# Editing a nanobody against a Hirschia thioesterase superfamily protein

The target was a thioesterase superfamily protein from Hirschia.

Target sequence: MDNRHSIPNGFVPIVDRGPLVDLLGPFYRYQSKDNTSPKTFGFMPENRHTNNLGFMHGGMISTLLDVFMAQALSEIYDQKLVTLTLKIEFHHVIMIGKWVEAEVTLNKVSDNLTTISATLNSRNRVCASAIGSFKLFKR

Starting nanobody, numbered sequentially along the chain: QVQLQESGGGLVQAGGSLRLSCAASGNLSDFKYIGWYRQAPGKEREFVAGIYGGITLYADSVKGRFTISRDNAKNTVYLQMNSLKPEDTAVYYCAATLRGERYSYWGQGTQVTVSS

Modelled complex:
Amino acid sequence: MDNRHSIPNGFVPIVDRGPLVDLLGPFYRYQSKDNTSPKTFGFMPENRHTNNLGFMHGGMISTLLDVFMAQALSEIYDQKLVTLTLKIEFHHVIMIGKWVEAEVTLNKVSDNLTTISATLNSRNRVCASAIGSFKLFKR
Amino acid sequence: QVQLQESGGGLVQAGGSLRLSCAASGNLSDFKYIGWYRQAPGKEREFVAGIYGGITLYADSVKGRFTISRDNAKNTVYLQMNSLKPEDTAVYYCAATLRGERYSYWGQGTQVTVSS
Repeated sequence: MDNRHSIPNGFVPIVDRGPLVDLLGPFYRYQSKDNTSPKTFGFMPENRHTNNLGFMHGGMISTLLDVFMAQALSEIYDQKLVTLTLKIEFHHVIMIGKWVEAEVTLNKVSDNLTTISATLNSRNRVCASAIGSFKLFKR
Repeated sequence: QVQLQESGGGLVQAGGSLRLSCAASGNLSDFKYIGWYRQAPGKEREFVAGIYGGITLYADSVKGRFTISRDNAKNTVYLQMNSLKPEDTAVYYCAATLRGERYSYWGQGTQVTVSS
């Protein structure tokens, strides 16, 4: 009973992104016909994601942001990518059992570099924000 | 390579029940994820329910009416669908991901039709 997740309609689990996502997940993406920015992702925090104070660990927040930025980019470009930079601001704690949504916006795209911004939102507030850059490799 | 076969679909009156089965060719313990999706005519495929490791997942629209379970001895995952509504009419698909793989496998689908 305690290991049941209720998922807002339109979200699907991300299940094919390798062992880190497997270990820390489930992570969710919003399934939309519209390929516009921003892209929406979801997560349900559990006890295993918490710091010593019982709030979501800053490293876990950082992992969510990196994974969701990479996922958003992967949904648009069929290219290999790596994270170059990730700068995160933490605004509010994220609590166990409170649905988290990410909004990810692609800001500037060139042949081999993309700048992305994101927020993590929970309980009607922006809990974290980030700016990242990614390198895209030619096929 | 994993093969998935759905069965148990059919025609049922509103308020009725059906149990869908997804038989897998592999060992269920090797799967990180197995789940059910559905697609109604003119709509996008949507998530219904899944098992992710030890966690069961339910879309809000089916929570309390549908139950996902598995039988490791039979390498089969079930979707028990109770209190069926015409809005549940769709082709239901089973999908699965092996532990550590970056690819999902899909079944061919089974039709569920709920008449009023």

All structures and outcomes described here were predicted by a structural model and remain unverified by experiment.

## 1. K32F/Y33I/Y52F

With K32F/Y33I/Y52F, the nanobody was predicted to bind far worse. Originally, its CDR1 residue Lys32 lay against target Asp22, and Tyr33 against target Pro13 and Val15. In CDR2, Tyr52 covered target Val15, Gly25 and Pro26 and hydrogen-bonded to the Val21 backbone. The variant could not be placed reliably, and no single edit could be blamed. The starting nanobody remained the working design.

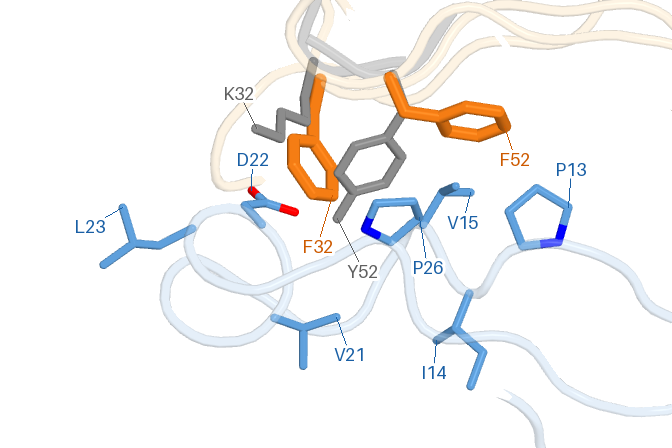
Y52F and K32F overlaid on the earlier pose, with old side chains gray, new ones orange, and target residues including Val15, Val21 and Asp22 blue. Only one of the repeated predictions is pictured each time, with dashes for its possible hydrogen bonds; the discussion ignores those that don't recur across predictions.

## 2. Y52M/L57Y/A59H

The CDR2 edits Y52M/L57Y/A59H also brought a large predicted loss. Binder Leu57 had rested on target His5, Pro13 and Pro26, while Ala59 only grazed target Ile7 and Asn9. Losing the ring at 52 or crowding the other two sites may have been responsible, but no dependable pose emerged.

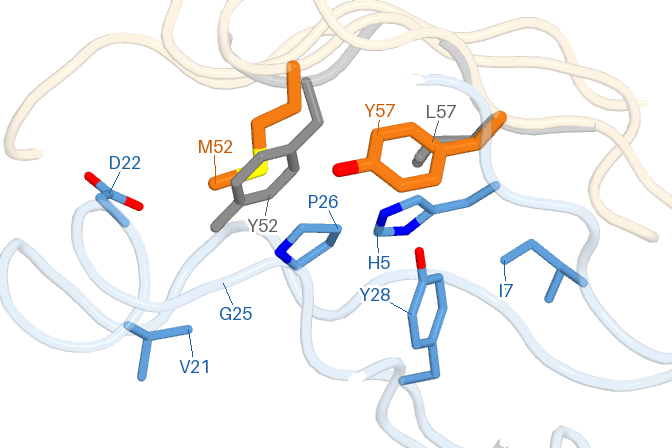
L57Y and Y52M overlaid on the earlier pose, near target His5, Val21 and Pro26.

## 3. T97S

T97S, in CDR3, was predicted to be severely damaging. Binder Thr97 had packed against target Val15, and the variant had no reliable placement. Serine keeps the hydroxyl but lacks the methyl group, suggesting that this small nonpolar contact, or threonine's conformational preference, mattered.

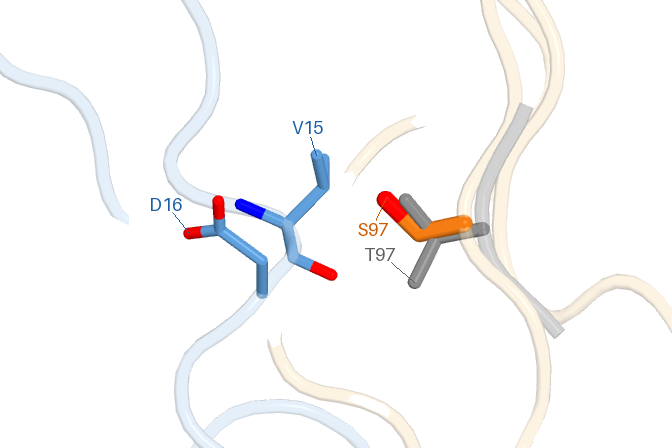
T97S overlaid on the earlier pose, beside target Val15 and Asp16.

## 4. Y52N/A59L/G100N

Y52N/A59L/G100N underperformed greatly in silico. Of the binder residues replaced, only Tyr52 had made substantial contact, and a short, polar asparagine would be unlikely to reproduce its packing. Without a credible pose or separate edits, that explanation stayed tentative.

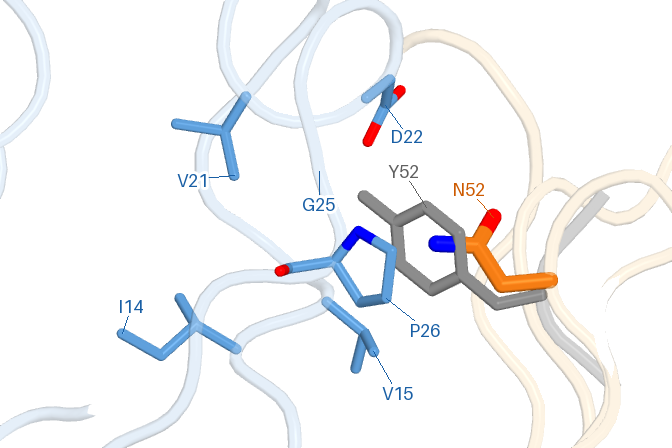
Y52N overlaid on the earlier pose, among target Val15, Val21, Gly25 and Pro26.

## 5. Y33F/I55R/T56L

Y33F/I55R/T56L was predicted to be tolerated, with no clear gain, and was not kept. Binder Phe33 retained the tyrosine's packing. Where Ile55 had met target Asn3 and His5, Arg55 lay along His5 and Pro26 and formed a salt bridge with Glu46, perhaps offset by the nearby positive charge of target Arg48. Binder Leu56 preserved backbone hydrogen bonds to target Asn3 and His5 and added packing against Asn3 and Arg4.

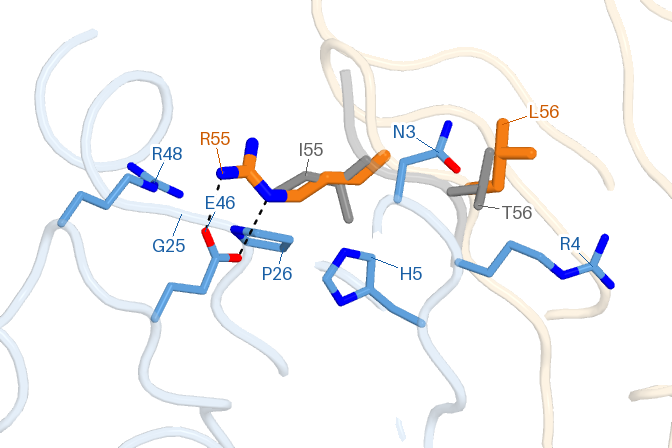
I55R and T56L with target Arg4, His5, Glu46 and Arg48.

## 6. G54D

G54D alone made the modelled interaction much weaker. Binder Gly54 had scarcely reached target Asn3, and the variant gave no trustworthy pose, so the contacts did not explain the loss.

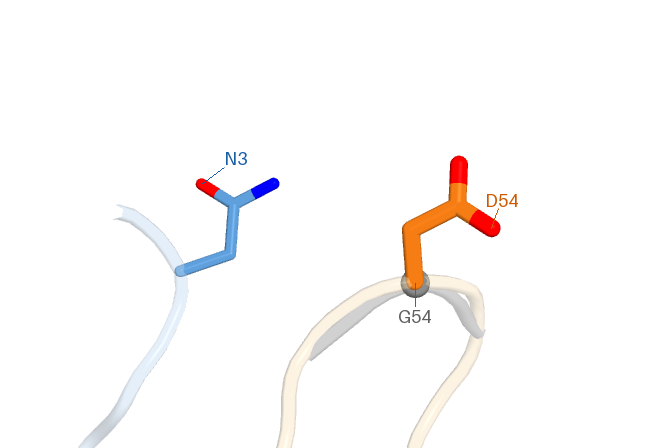
G54D overlaid on the earlier pose, next to target Asn3.

## 7. K32I/G54D/E101G

K32I/G54D/E101G was predicted to bind better and became the working design. Binder Ile32 still leaned on target Asp22, and Asp54 remained peripheral. Removing binder Glu101 may have eased repulsion from target Asp16 or let CDR3 settle, since Asp16 gained packing from binder Thr97 and a hydrogen bond from Ser104. Credit could not be divided, but the earlier harm from G54D apparently depended on context.

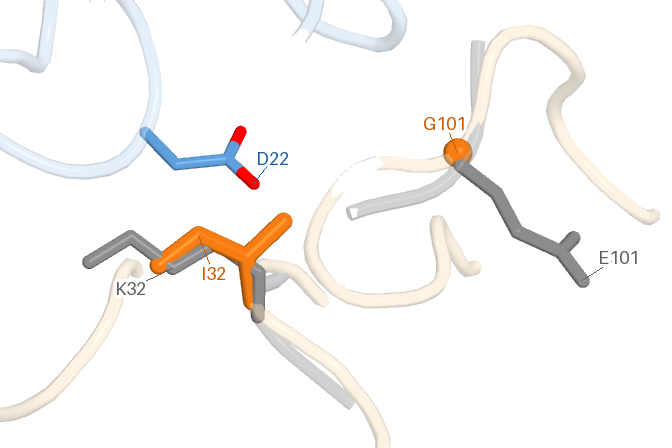
K32I and E101G, shown with target Asp22.

## 8. Y103L

Y103L produced a predicted loss and was dropped. Both tyrosine and leucine at this CDR3 position only brushed target Asp16, leaving the difference unexplained by contacts.

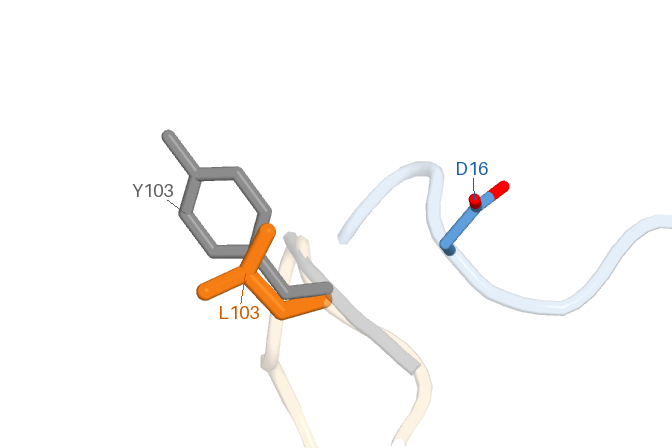
Y103L beside target Asp16.

## 9. D54G/I55V/T56L

D54G/I55V/T56L left the modelled interaction about as strong as before and was not adopted. Binder position 54 stayed marginal. The shorter Val55 kept target Asn3 and His5 but lost Pro26, while binder Leu56 added packing against target Asp2 and Arg4. The backbone hydrogen bonds at 56 again survived a change of side chain.

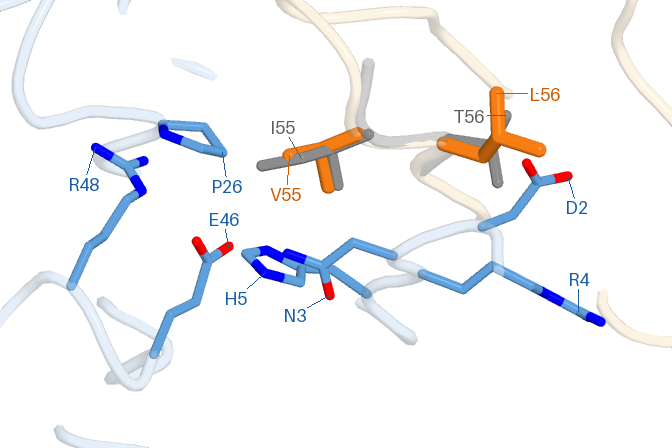
I55V and T56L with target Asp2, Asn3, Arg4 and His5.

## 10. Y103G

Y103G outperformed the working design in silico and was carried forward. Whereas the tyrosine had hardly engaged target Asp16, binder Gly103 hydrogen-bonded to it through the backbone, although the bond from binder Ser104 was lost. Given the leucine result, the benefit probably came from glycine's small size and backbone freedom, beyond simple removal of the ring.

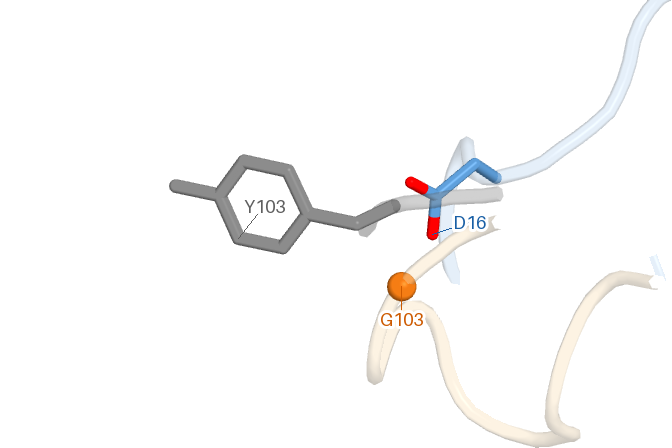
Y103G beside target Asp16.

## 11. Y58W

Y58W made no appreciable difference to predicted binding, so tyrosine stayed. Binder Trp58 kept the backbone hydrogen bonds with target His5 and Ile7 and added packing against Arg4, while binder Leu57 reached target Tyr28. Position 58 seemed to contribute chiefly through its backbone.

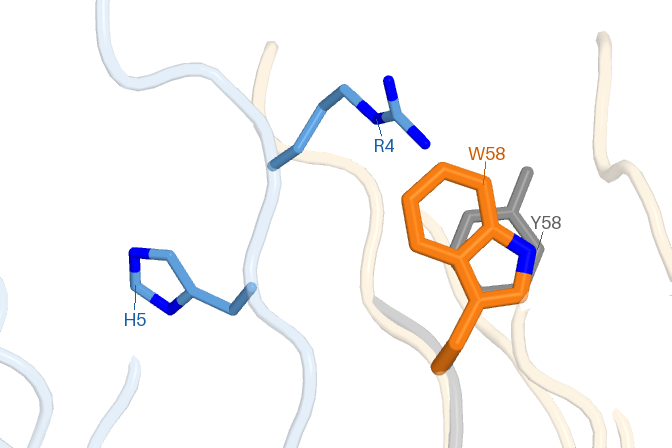
Y58W with target Arg4 and His5.

## 12. Y52W/I55R/T56L

Y52W/I55R/T56L was predicted to be advantageous, and all three edits entered the working design. Binder Tyr52 had covered target Asp22, Gly25 and Pro26. The larger Trp52 spread across target Pro13, Ile14, Val21, Gly25 and Pro26, and its hydrogen bond went to the backbone of Asp22 instead of Val21. Binder Arg55 paired with target Glu46, Leu56 met target Arg4, and the backbones of binder Arg102 and Ser104 bonded to target Asp16.

I55R/T56L had brought no gain in design 5, which pointed toward the indole's fit on this largely nonpolar patch, although Y52W was never tested alone.

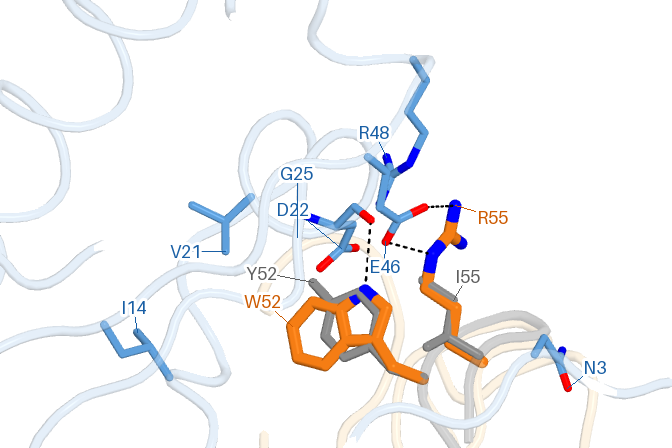
Y52W and I55R with target Ile14, Val21, Asp22, Glu46 and Arg48.

## 13. I32R/W52Y/G103E

The modelled interaction weakened with I32R/W52Y/G103E, which was set aside. Binder Arg32 gained a salt bridge to target Asp22, but Tyr52 gave up the tryptophan's packing against target Pro13, Ile14 and Val21. Glu103 put an acid near target Asp16, and the backbone bonds from binder residues 102 to 104 disappeared. These losses plausibly outweighed the new charge pair.

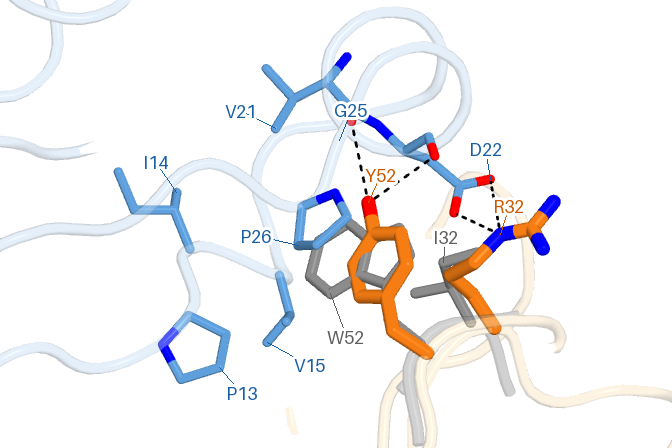
W52Y and I32R with target Pro13, Ile14, Val21 and Asp22.

## 14. R55H/T97Q/R99K

R55H/T97Q/R99K underperformed in silico and was not retained. Binder His55 replaced the salt bridge to target Glu46 with a hydrogen bond, and position 99 stayed at the fringe. Binder Gln97 gained a hydrogen bond to the backbone of target Asp16, but binder Arg102 and Ser104 lost their bonds to that residue. Either the lost charge pair or a disturbed CDR3 could have been responsible.

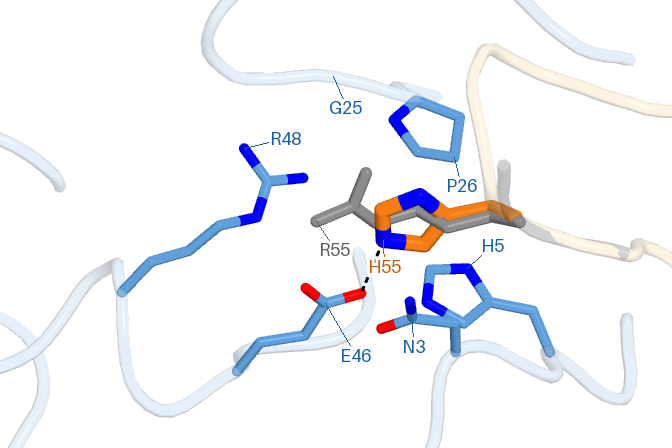
R55H with target Asn3, His5, Pro26 and Glu46.

## 15. R99T/G103K/S104A

R99T/G103K/S104A was predicted to bind worse, leaving the working design unchanged. Binder Thr99, like arginine, only skimmed target Asp22. Despite its complementary charge, binder Lys103 formed no salt bridge with target Asp16, and the backbone bonds from 102 to 104 were again lost. Loop shape appeared to matter more here than charge.

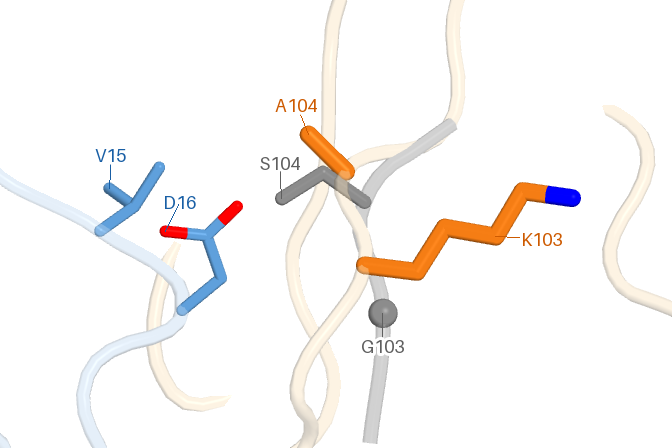
S104A and G103K with target Val15 and Asp16.

## 16. I32S/R55K/G103F

I32S/R55K/G103F caused a large predicted loss and was discarded. Binder Ser32 left target Asp22 for Val15 and Asp16, and binder Phe103 left Asp16 for target Gln31 and Asn35. Binder Lys55 lacked the bridge to target Glu46 yet stayed near Arg48. Even framework Tyr37 lost target Val12, suggesting that the whole nanobody had shifted.

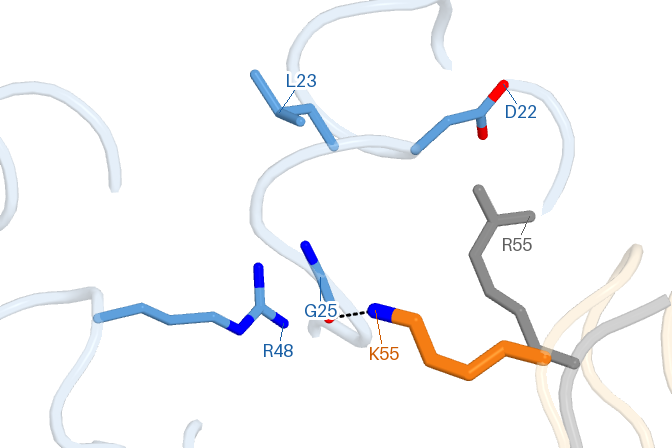
R55K, with the earlier binder overlaid on the new pose, near target Asp22, Gly25 and Arg48.

## What the predictions favored

Design 12 was the best overall and was predicted to bind far better than the start. It carried K32I/Y52W/G54D/I55R/T56L/E101G/Y103G.

Final sequence: QVQLQESGGGLVQAGGSLRLSCAASGNLSDFIYIGWYRQAPGKEREFVAGIWGDRLLYADSVKGRFTISRDNAKNTVYLQMNSLKPEDTAVYYCAATLRGGRGSYWGQGTQVTVSS

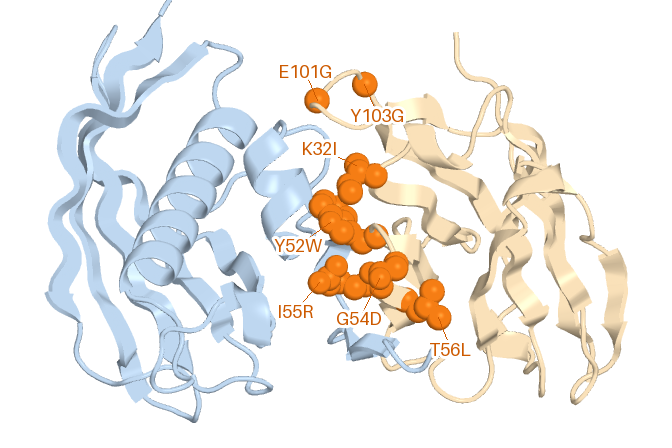
The whole final complex, with the target pale blue, the binder pale orange and side chains differing from the start as orange spheres.

The predictions favored a binder whose backbone at 56, 58 and 60 paired with target Asn3, His5 and Ile7, with some latitude in the side chains at 56 and 58. The target's nonpolar stretch from Val12 to Val15 was covered by aromatic binder residues at 33, 37 and 47 and by Thr97, although 37 and 47 were never varied. Position 52 was best served by a large aromatic hydrogen-bond donor, tryptophan in the best design. That design also set Ile32 against target Asp22, Leu57 against target His5 and Pro26, and Arg55 opposite target Glu46.

Around target Asp16, the predictions favored backbone hydrogen bonds from CDR3, with glycine at 103 the clearest single gain. They argued against serine at 97 and, on evidence mostly from combined edits, against bulky or charged residues at 103 and against removing the ring or hydrogen-bond donor at 52. New polar contacts brought no predicted benefit when they came at the cost of the CDR3 backbone bonds to target Asp16.